# Mutating a minibinder against a lupeol synthase-like protein

The target is a lupeol synthase-like protein from Pentapetalae, possibly a single domain of it.

Target sequence: MSSKNMTLVLFQKLYPEHKKRKIENFISKAAQFLEEIQHPEGSWYGNWGICFIYGTWFGLQGLKAAGKTYNNCLAIRKGVDFLLKTQREDGGWGESYLSCPKKVYIPMEGNQSNLVHTAMALMGLIVGDQEHLSTVGSS

Starting binder sequence: MSKREAIERLVEIFLEQLEKHRDSGGSYEEALKAFFFLMRAIRSNLDEEEFEEIFDEVYEEFEEIYSR

A model of the two together, with the target as the first chain:
Amino acid sequence: MSSKNMTLVLFQKLYPEHKKRKIENFISKAAQFLEEIQHPEGSWYGNWGICFIYGTWFGLQGLKAAGKTYNNCLAIRKGVDFLLKTQREDGGWGESYLSCPKKVYIPMEGNQSNLVHTAMALMGLIVGDQEHLSTVGSS
Amino acid sequence: MSKREAIERLVEIFLEQLEKHRDSGGSYEEALKAFFFLMRAIRSNLDEEEFEEIFDEVYEEFEEIYSR
Repeated sequence: MSSKNMTLVLFQKLYPEHKKRKIENFISKAAQFLEEIQHPEGSWYGNWGICFIYGTWFGLQGLKAAGKTYNNCLAIRKGVDFLLKTQREDGGWGESYLSCPKKVYIPMEGNQSNLVHTAMALMGLIVGDQEHLSTVGSS
Repeated sequence: MSKREAIERLVEIFLEQLEKHRDSGGSYEEALKAFFFLMRAIRSNLDEEEFEEIFDEVYEEFEEIYSR
């Protein structure tokens, strides 16, 4: 299931009707859904080959769009922690293409990083926790 | 730490990884895609003036890395 489609449908379909209360209710339910489907290690499952790093960026984006913050949302803190815990020794990120078919986060072999995976992880950190980003790059 | 300072630290990670990507024979096209993904996220989190300053600095460094 693509989390981007759910967020876009809820936000855009309801906004032209100018029913602020109903829009707020749908946004709240979307945030609740994201919190419910979050994996125990703090990640979200995504499709399309960059599975858990991409999914986690999108889950964090959805929670932020719902008005949640690092300080008031455990799911955001867990998603940020997942990204920090998966940083490779060289400072980057790299996720195996096997993550999606196996439905579990699998790092790339050999402590490798990938620039696109790195950019997506950094996007997630920017969205999820700007005040605690000073710990990135140290263990 | 300010929002801008935190983002600048993340940009340093990206640029270090960009150099490794170039050194390993990584494609310019893939690097450019990664760069614009990151810039889009940064833009959403800074005011326009702050974003433009960071964008100009990072893009100059990006092009210097790939022009050598």

All structures and mutation effects here are inferred by computation, not measured.

1. The binder's L38, on helix 2, rests against the target's L122. Which is predicted to bind more tightly, the L38R mutant or the starting design? The starting design, by far. The mutant has no reliable binding pose, probably because arginine brings a long, charged side chain into a hydrophobic patch.

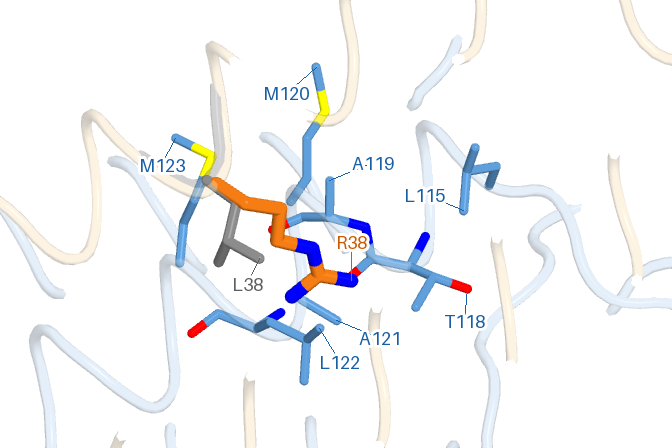
L38R laid onto the earlier pose, with the old side chain gray, the new one orange, and target residues including A119, L122 and M123 blue. The close-ups each come from a single predicted structure, whose polar contacts are dashed; only those that persist from model to model count as bonds in the text.

2. One turn along, the binder's A41 touches the target's M123. Is A41L a predicted upgrade? No, it is a large downgrade, and the binder can no longer be placed with confidence. Leucine suits methionine chemically, so the likely problem is its size.

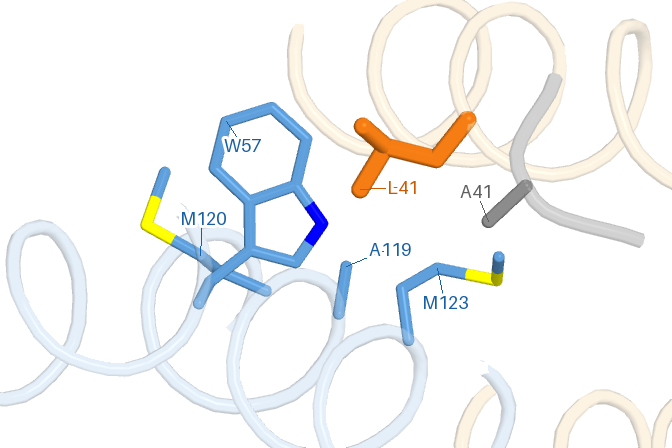
A41L with target residues W57, A119, M120 and M123.

3. E16, on the binder's helix 1, makes no steady target contact. Does E16H outperform the starting design? No, they are predicted to perform alike, so E16 stays. Histidine only grazes the target's D90, apparently too lightly to matter.

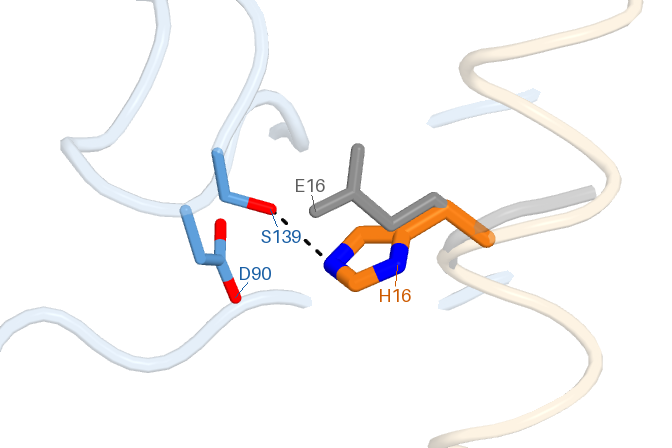
E16H with target residues D90 and S139.

4. The binder's H21 and A34 meet the target's L115, with A34 also reaching V116, while binder N45 hydrogen-bonds to target K64 and Q130 and touches I126. Do H21Q, A34Q and N45W together strengthen binding? No, predicted binding gets far weaker, with no dependable pose. Crowding at 34 or lost hydrogen bonds at 45 could be responsible, but the effects cannot be separated.

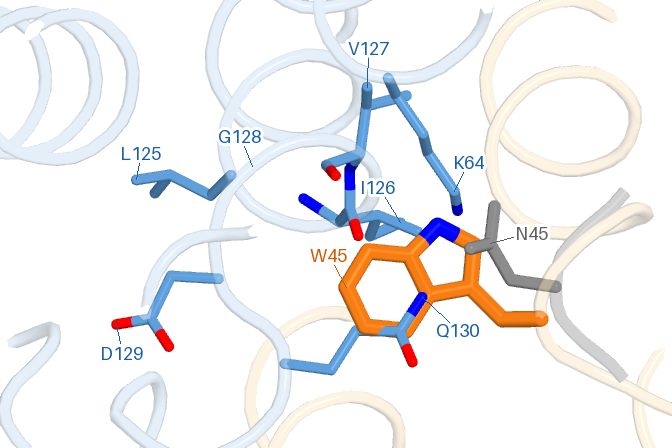
N45W laid onto the earlier pose, near target residues K64, I126 and Q130.

5. The binder's Q17 hydrogen-bonds to the side chain and backbone of target D90 and lies against G92 and T118. Binder L18 and I42 touch target L115 and I126, respectively. What do Q17A, L18Y and I42L do to predicted binding? They reduce it sharply, leaving the pose uncertain. Alanine cannot make glutamine's hydrogen bonds, though the other mutations may also contribute.

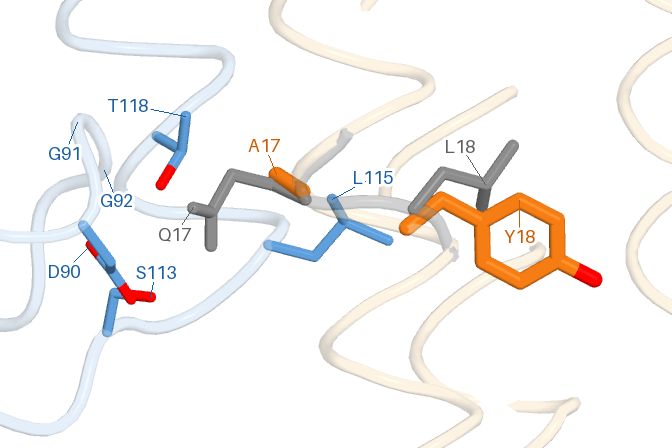
Q17A and L18Y with target residues D90, G92, L115 and T118.

6. The binder's K20 forms a salt bridge with target D90 and bonds to its backbone, while binder L18 and L38 touch target L115 and L122. Any predicted benefit from L18H, K20R and L38V? None, the set is a liability and is dropped. H18 still meets L115, but R20 touches D90 without those bonds, and V38 contacts target A119 instead of L122. Either shift could explain the decline.

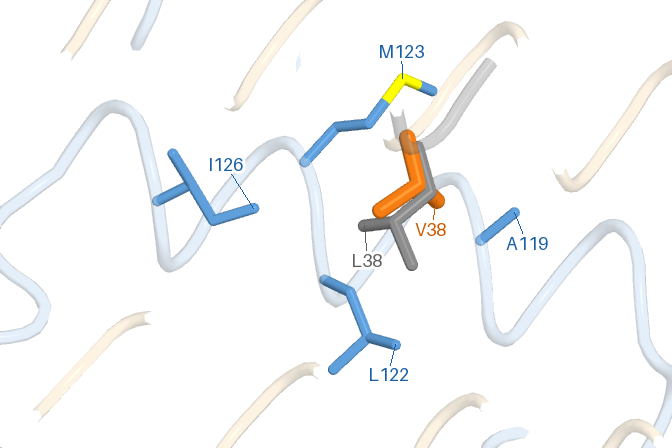
L38V with target residues A119, L122, M123 and I126.

7. The binder's E16 has no steady partner, its Q17 bonds to target D90, and its F37 covers target M120 and M123. Which is expected to bind more tightly, the starting design or a mutant with E16D, Q17Y and F37Y? The starting design, by a wide margin. No convincing complex emerges, perhaps because tyrosine cannot fit where glutamine meets the target's loop.

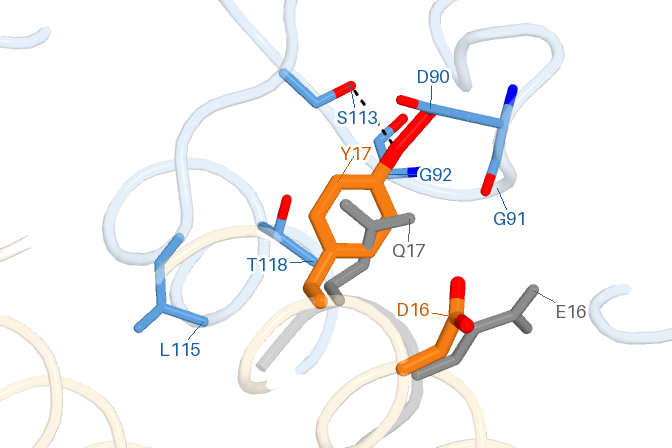
Q17Y and E16D with target residues D90, G92 and T118.

8. On helix 1, the binder's L10 nestles among target L122, L125, I126, L133 and V136. Is L10K a predicted upgrade? Yes, and it becomes the best design so far. Lysine keeps L122, L125 and I126 but loses the others. Its carbon stem may stand in for leucine while its charged tip reaches water, although the contacts do not explain the gain.

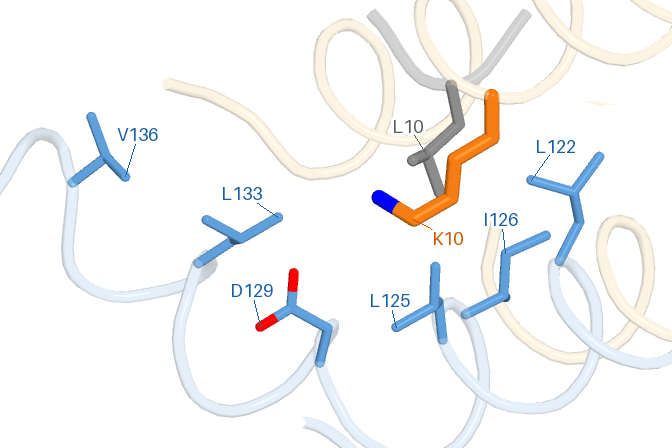
L10K with target residues L122, L125, I126, D129, L133 and V136.

9. The binder's L18 touches target L115, its K20 pairs with target D90, and its A34 meets target L115 and V116. Does a mutant with L18V, K20L and A34V outperform the best design so far? Yes, it is predicted to, and all three are kept. Each retains its partners, though the salt bridge is gone, and binder F37 gains target W57. The valines may fit more snugly around L115, but no single mutation can take the credit.

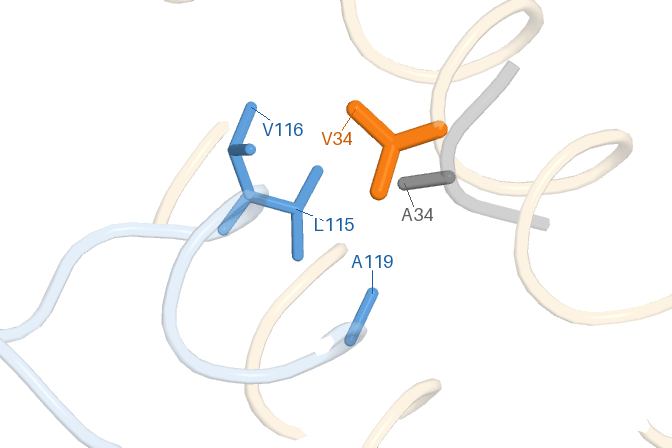
A34V with target residues L115, V116 and A119.

10. The binder's A6 brushes target Q130, its F14 leans on target L115 and A119, and its Q17 bonds to target D90. Do A6R, F14M and Q17N strengthen binding? No, computed binding is much weaker, with no trustworthy pose. Asparagine may be too short to reach D90, and losing the ring at 14 may loosen the packing.

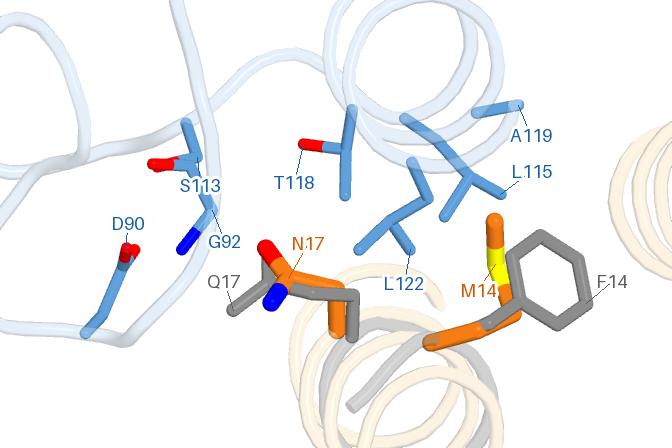
Q17N and F14M with target residues D90, L115, T118 and A119.

11. The binder's A6 has only glancing contact with target Q130. What does A6E do to predicted binding? It reduces it, so alanine stays. Glutamate skims the target's D129, Q130 and E131, and this acidic loop probably repels another negative charge.

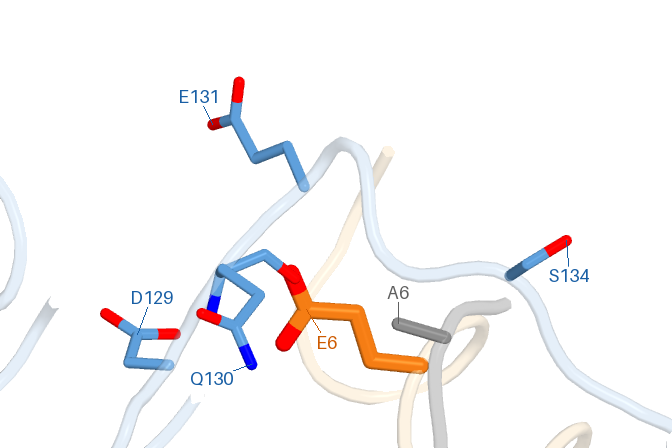
A6E with target residues D129, Q130 and E131.

12. The binder's S2 has no steady contact, its K3 sits near the similarly charged target K64, and its N45 bonds to K64 and touches target I126. Any predicted benefit from S2M, K3L and N45H? No benefit and no harm, so none is kept. M2 stays unengaged, L3 meets target Q130, and H45 only grazes target K64, M123 and V127. Relief from charge repulsion may offset lost hydrogen bonding.

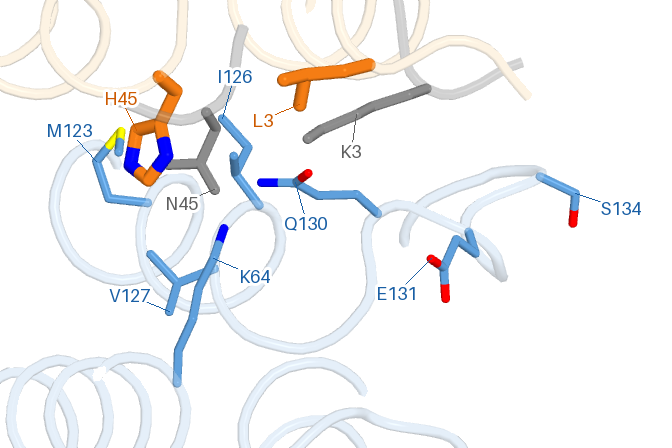
N45H and K3L with target residues K64, M123, V127 and Q130.

13. On helix 2, the binder's A31 just reaches target L115. Which is predicted to bind more tightly, A31L or the best design so far? The best design so far, by a long way. The mutant finds no clear placement, suggesting that there is little spare room here despite the light contact.

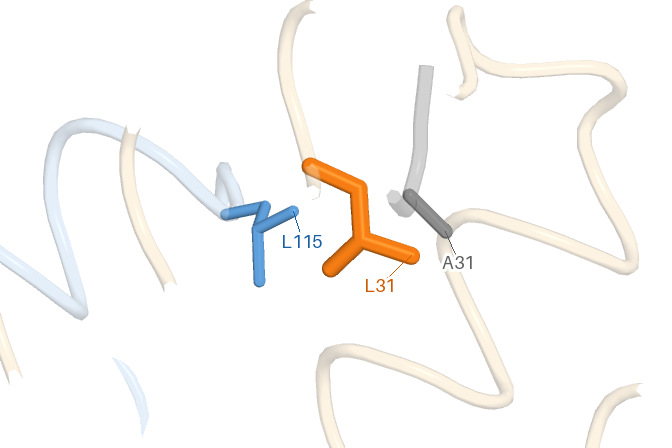
A31L with target residue L115.

14. The binder's H21 also lies against target L115. Is H21F a predicted upgrade? No, it is a sideways move, and histidine stays. Phenylalanine keeps the contact, so either ring seems adequate.

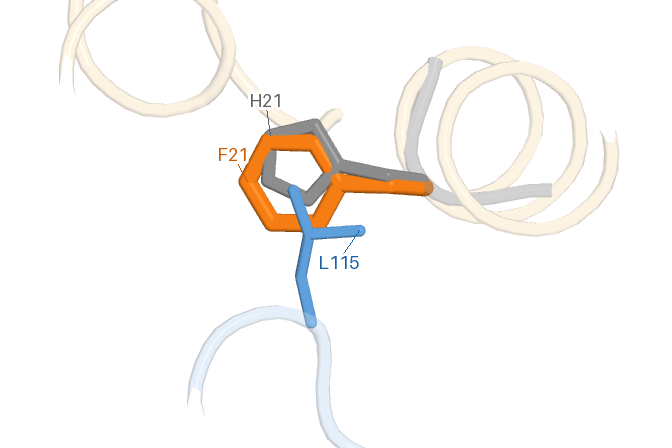
H21F with target residue L115.

15. The binder's F37 spans target W57, M120 and M123. Does F37L outperform the best design so far? No, their modelled binding is alike, and the mutation is set aside. Leucine retains only M123, while binder V34 gains target A119, suggesting that the ring's wider reach is dispensable.

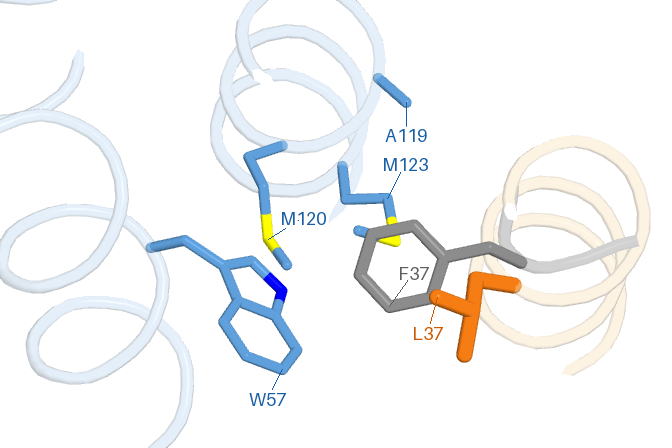
F37L with target residues W57, M120 and M123.

16. The binder's R4 has no steady partner, its R9 brushes target L133, and its F37 covers target W57, M120 and M123. Do R4L, R9I and F37Y strengthen binding? No, predicted binding stays about the same, and none is adopted. L4 and I9 make no lasting contact, and Y37 keeps only M123. Tolerance of tyrosine here hints that it was not the main problem in mutant 7.

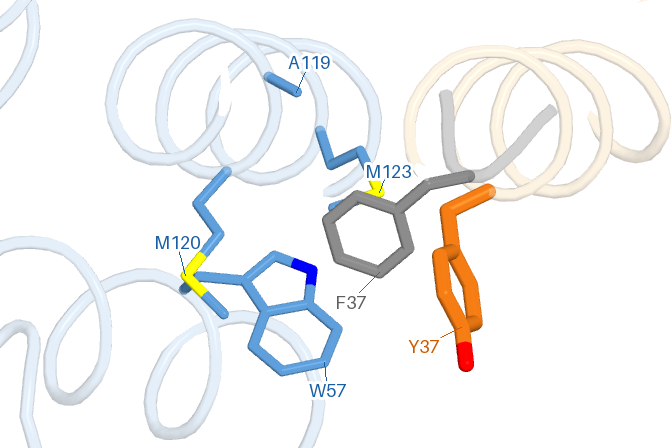
F37Y with target residues W57, M120 and M123.

17. The binder's A6 grazes target Q130, its F37 spans target W57, M120 and M123, and its A41 touches M123 too. What do A6R, F37A and A41T do to predicted binding? They enhance it, and all are carried forward. R6 forms a salt bridge with target D129 and hydrogen-bonds to the Q130 backbone. A37 keeps M123, and T41 adds target I126. Charge pairing is a plausible reason, given the opposite result for A6E, but this mutant does not isolate it, and A6R did not rescue mutant 10.

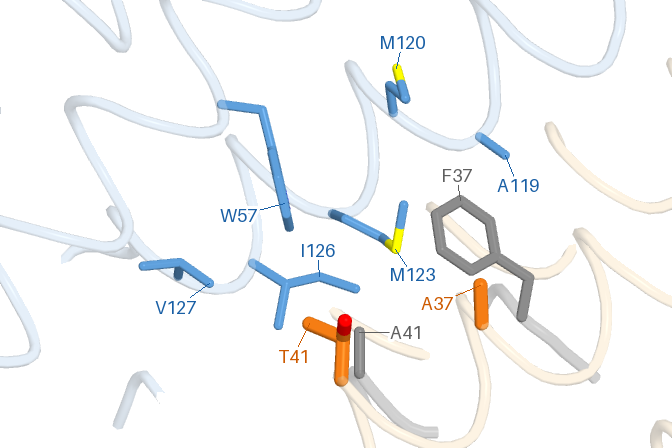
F37A and A41T with target residues W57, M120, M123 and I126.

18. The binder's L38 now lightly touches target L122, M123 and I126. Any predicted benefit from L38E? None, it is a severe liability that leaves the pose unresolved. Since arginine also fared badly, this hydrophobic spot seems to reject either charge.

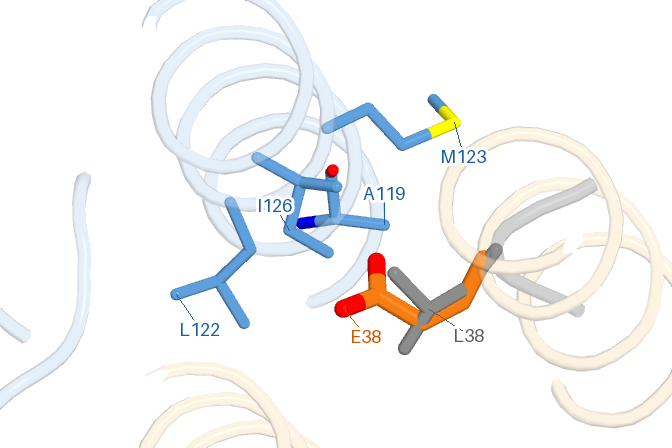
L38E laid onto the earlier pose, near target residues L122, M123 and I126.

19. The binder's K10 lies along target L122, L125 and I126, its I13 also meets L122, and its Q17 bonds to target D90. Which is expected to bind more tightly, a mutant with K10M, I13Y and Q17Y or the best design so far? The best design so far, by a large margin. The mutant has no reliable pose, possibly because the tyrosines crowd helix 1 away from the target.

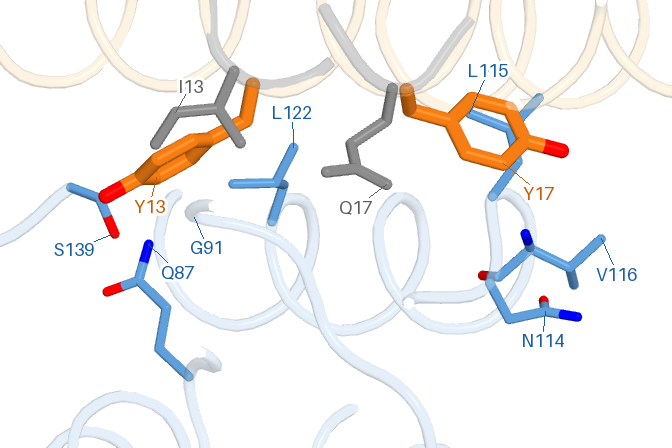
I13Y and Q17Y laid onto the earlier pose, near target residues G91, L115 and L122.

The overall best is mutant 17, which carries A6R, L10K, L18V, K20L, A34V, F37A and A41T. It has a confidently modelled interface and is predicted to bind far better than the start.

Final sequence: MSKRERIERKVEIFLEQVELHRDSGGSYEEALKVFFALMRTIRSNLDEEEFEEIFDEVYEEFEEIYSR

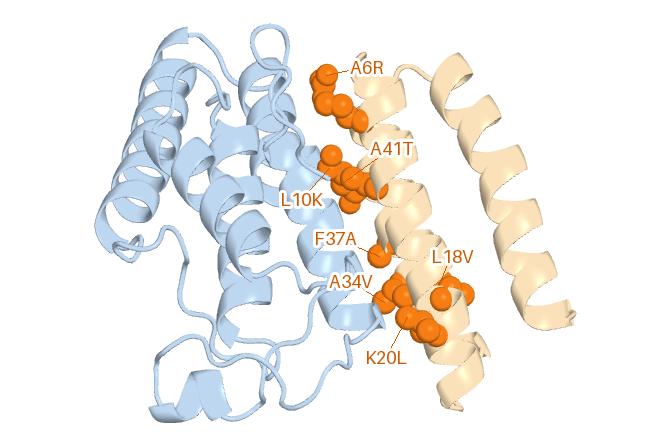
The final complex, with the target pale blue, the binder pale orange, and side chains that differ from the start as orange spheres.

The predictions favor two binder helices covering the target's hydrophobic stretch from L115 to I126. Binder F14, V18, V34 and a ring at 21 surround target L115, while binder I7, I13, I42 and the stem of K10 cover the region from target L122 to I126. Position 37 needs no ring, and small residues suit 31 and 41.

At the edges, they favor glutamine at binder position 17, bonding to target D90, and arginine at 6, pairing with target D129. Both preferences are inferences: A6R is never tested alone, and although every mutant replacing Q17 fares far worse, each carries other mutations too. The changes predicted to be worth avoiding are a charge at binder position 38, an acid at 6, and leucine-sized bulk at 31 or 41.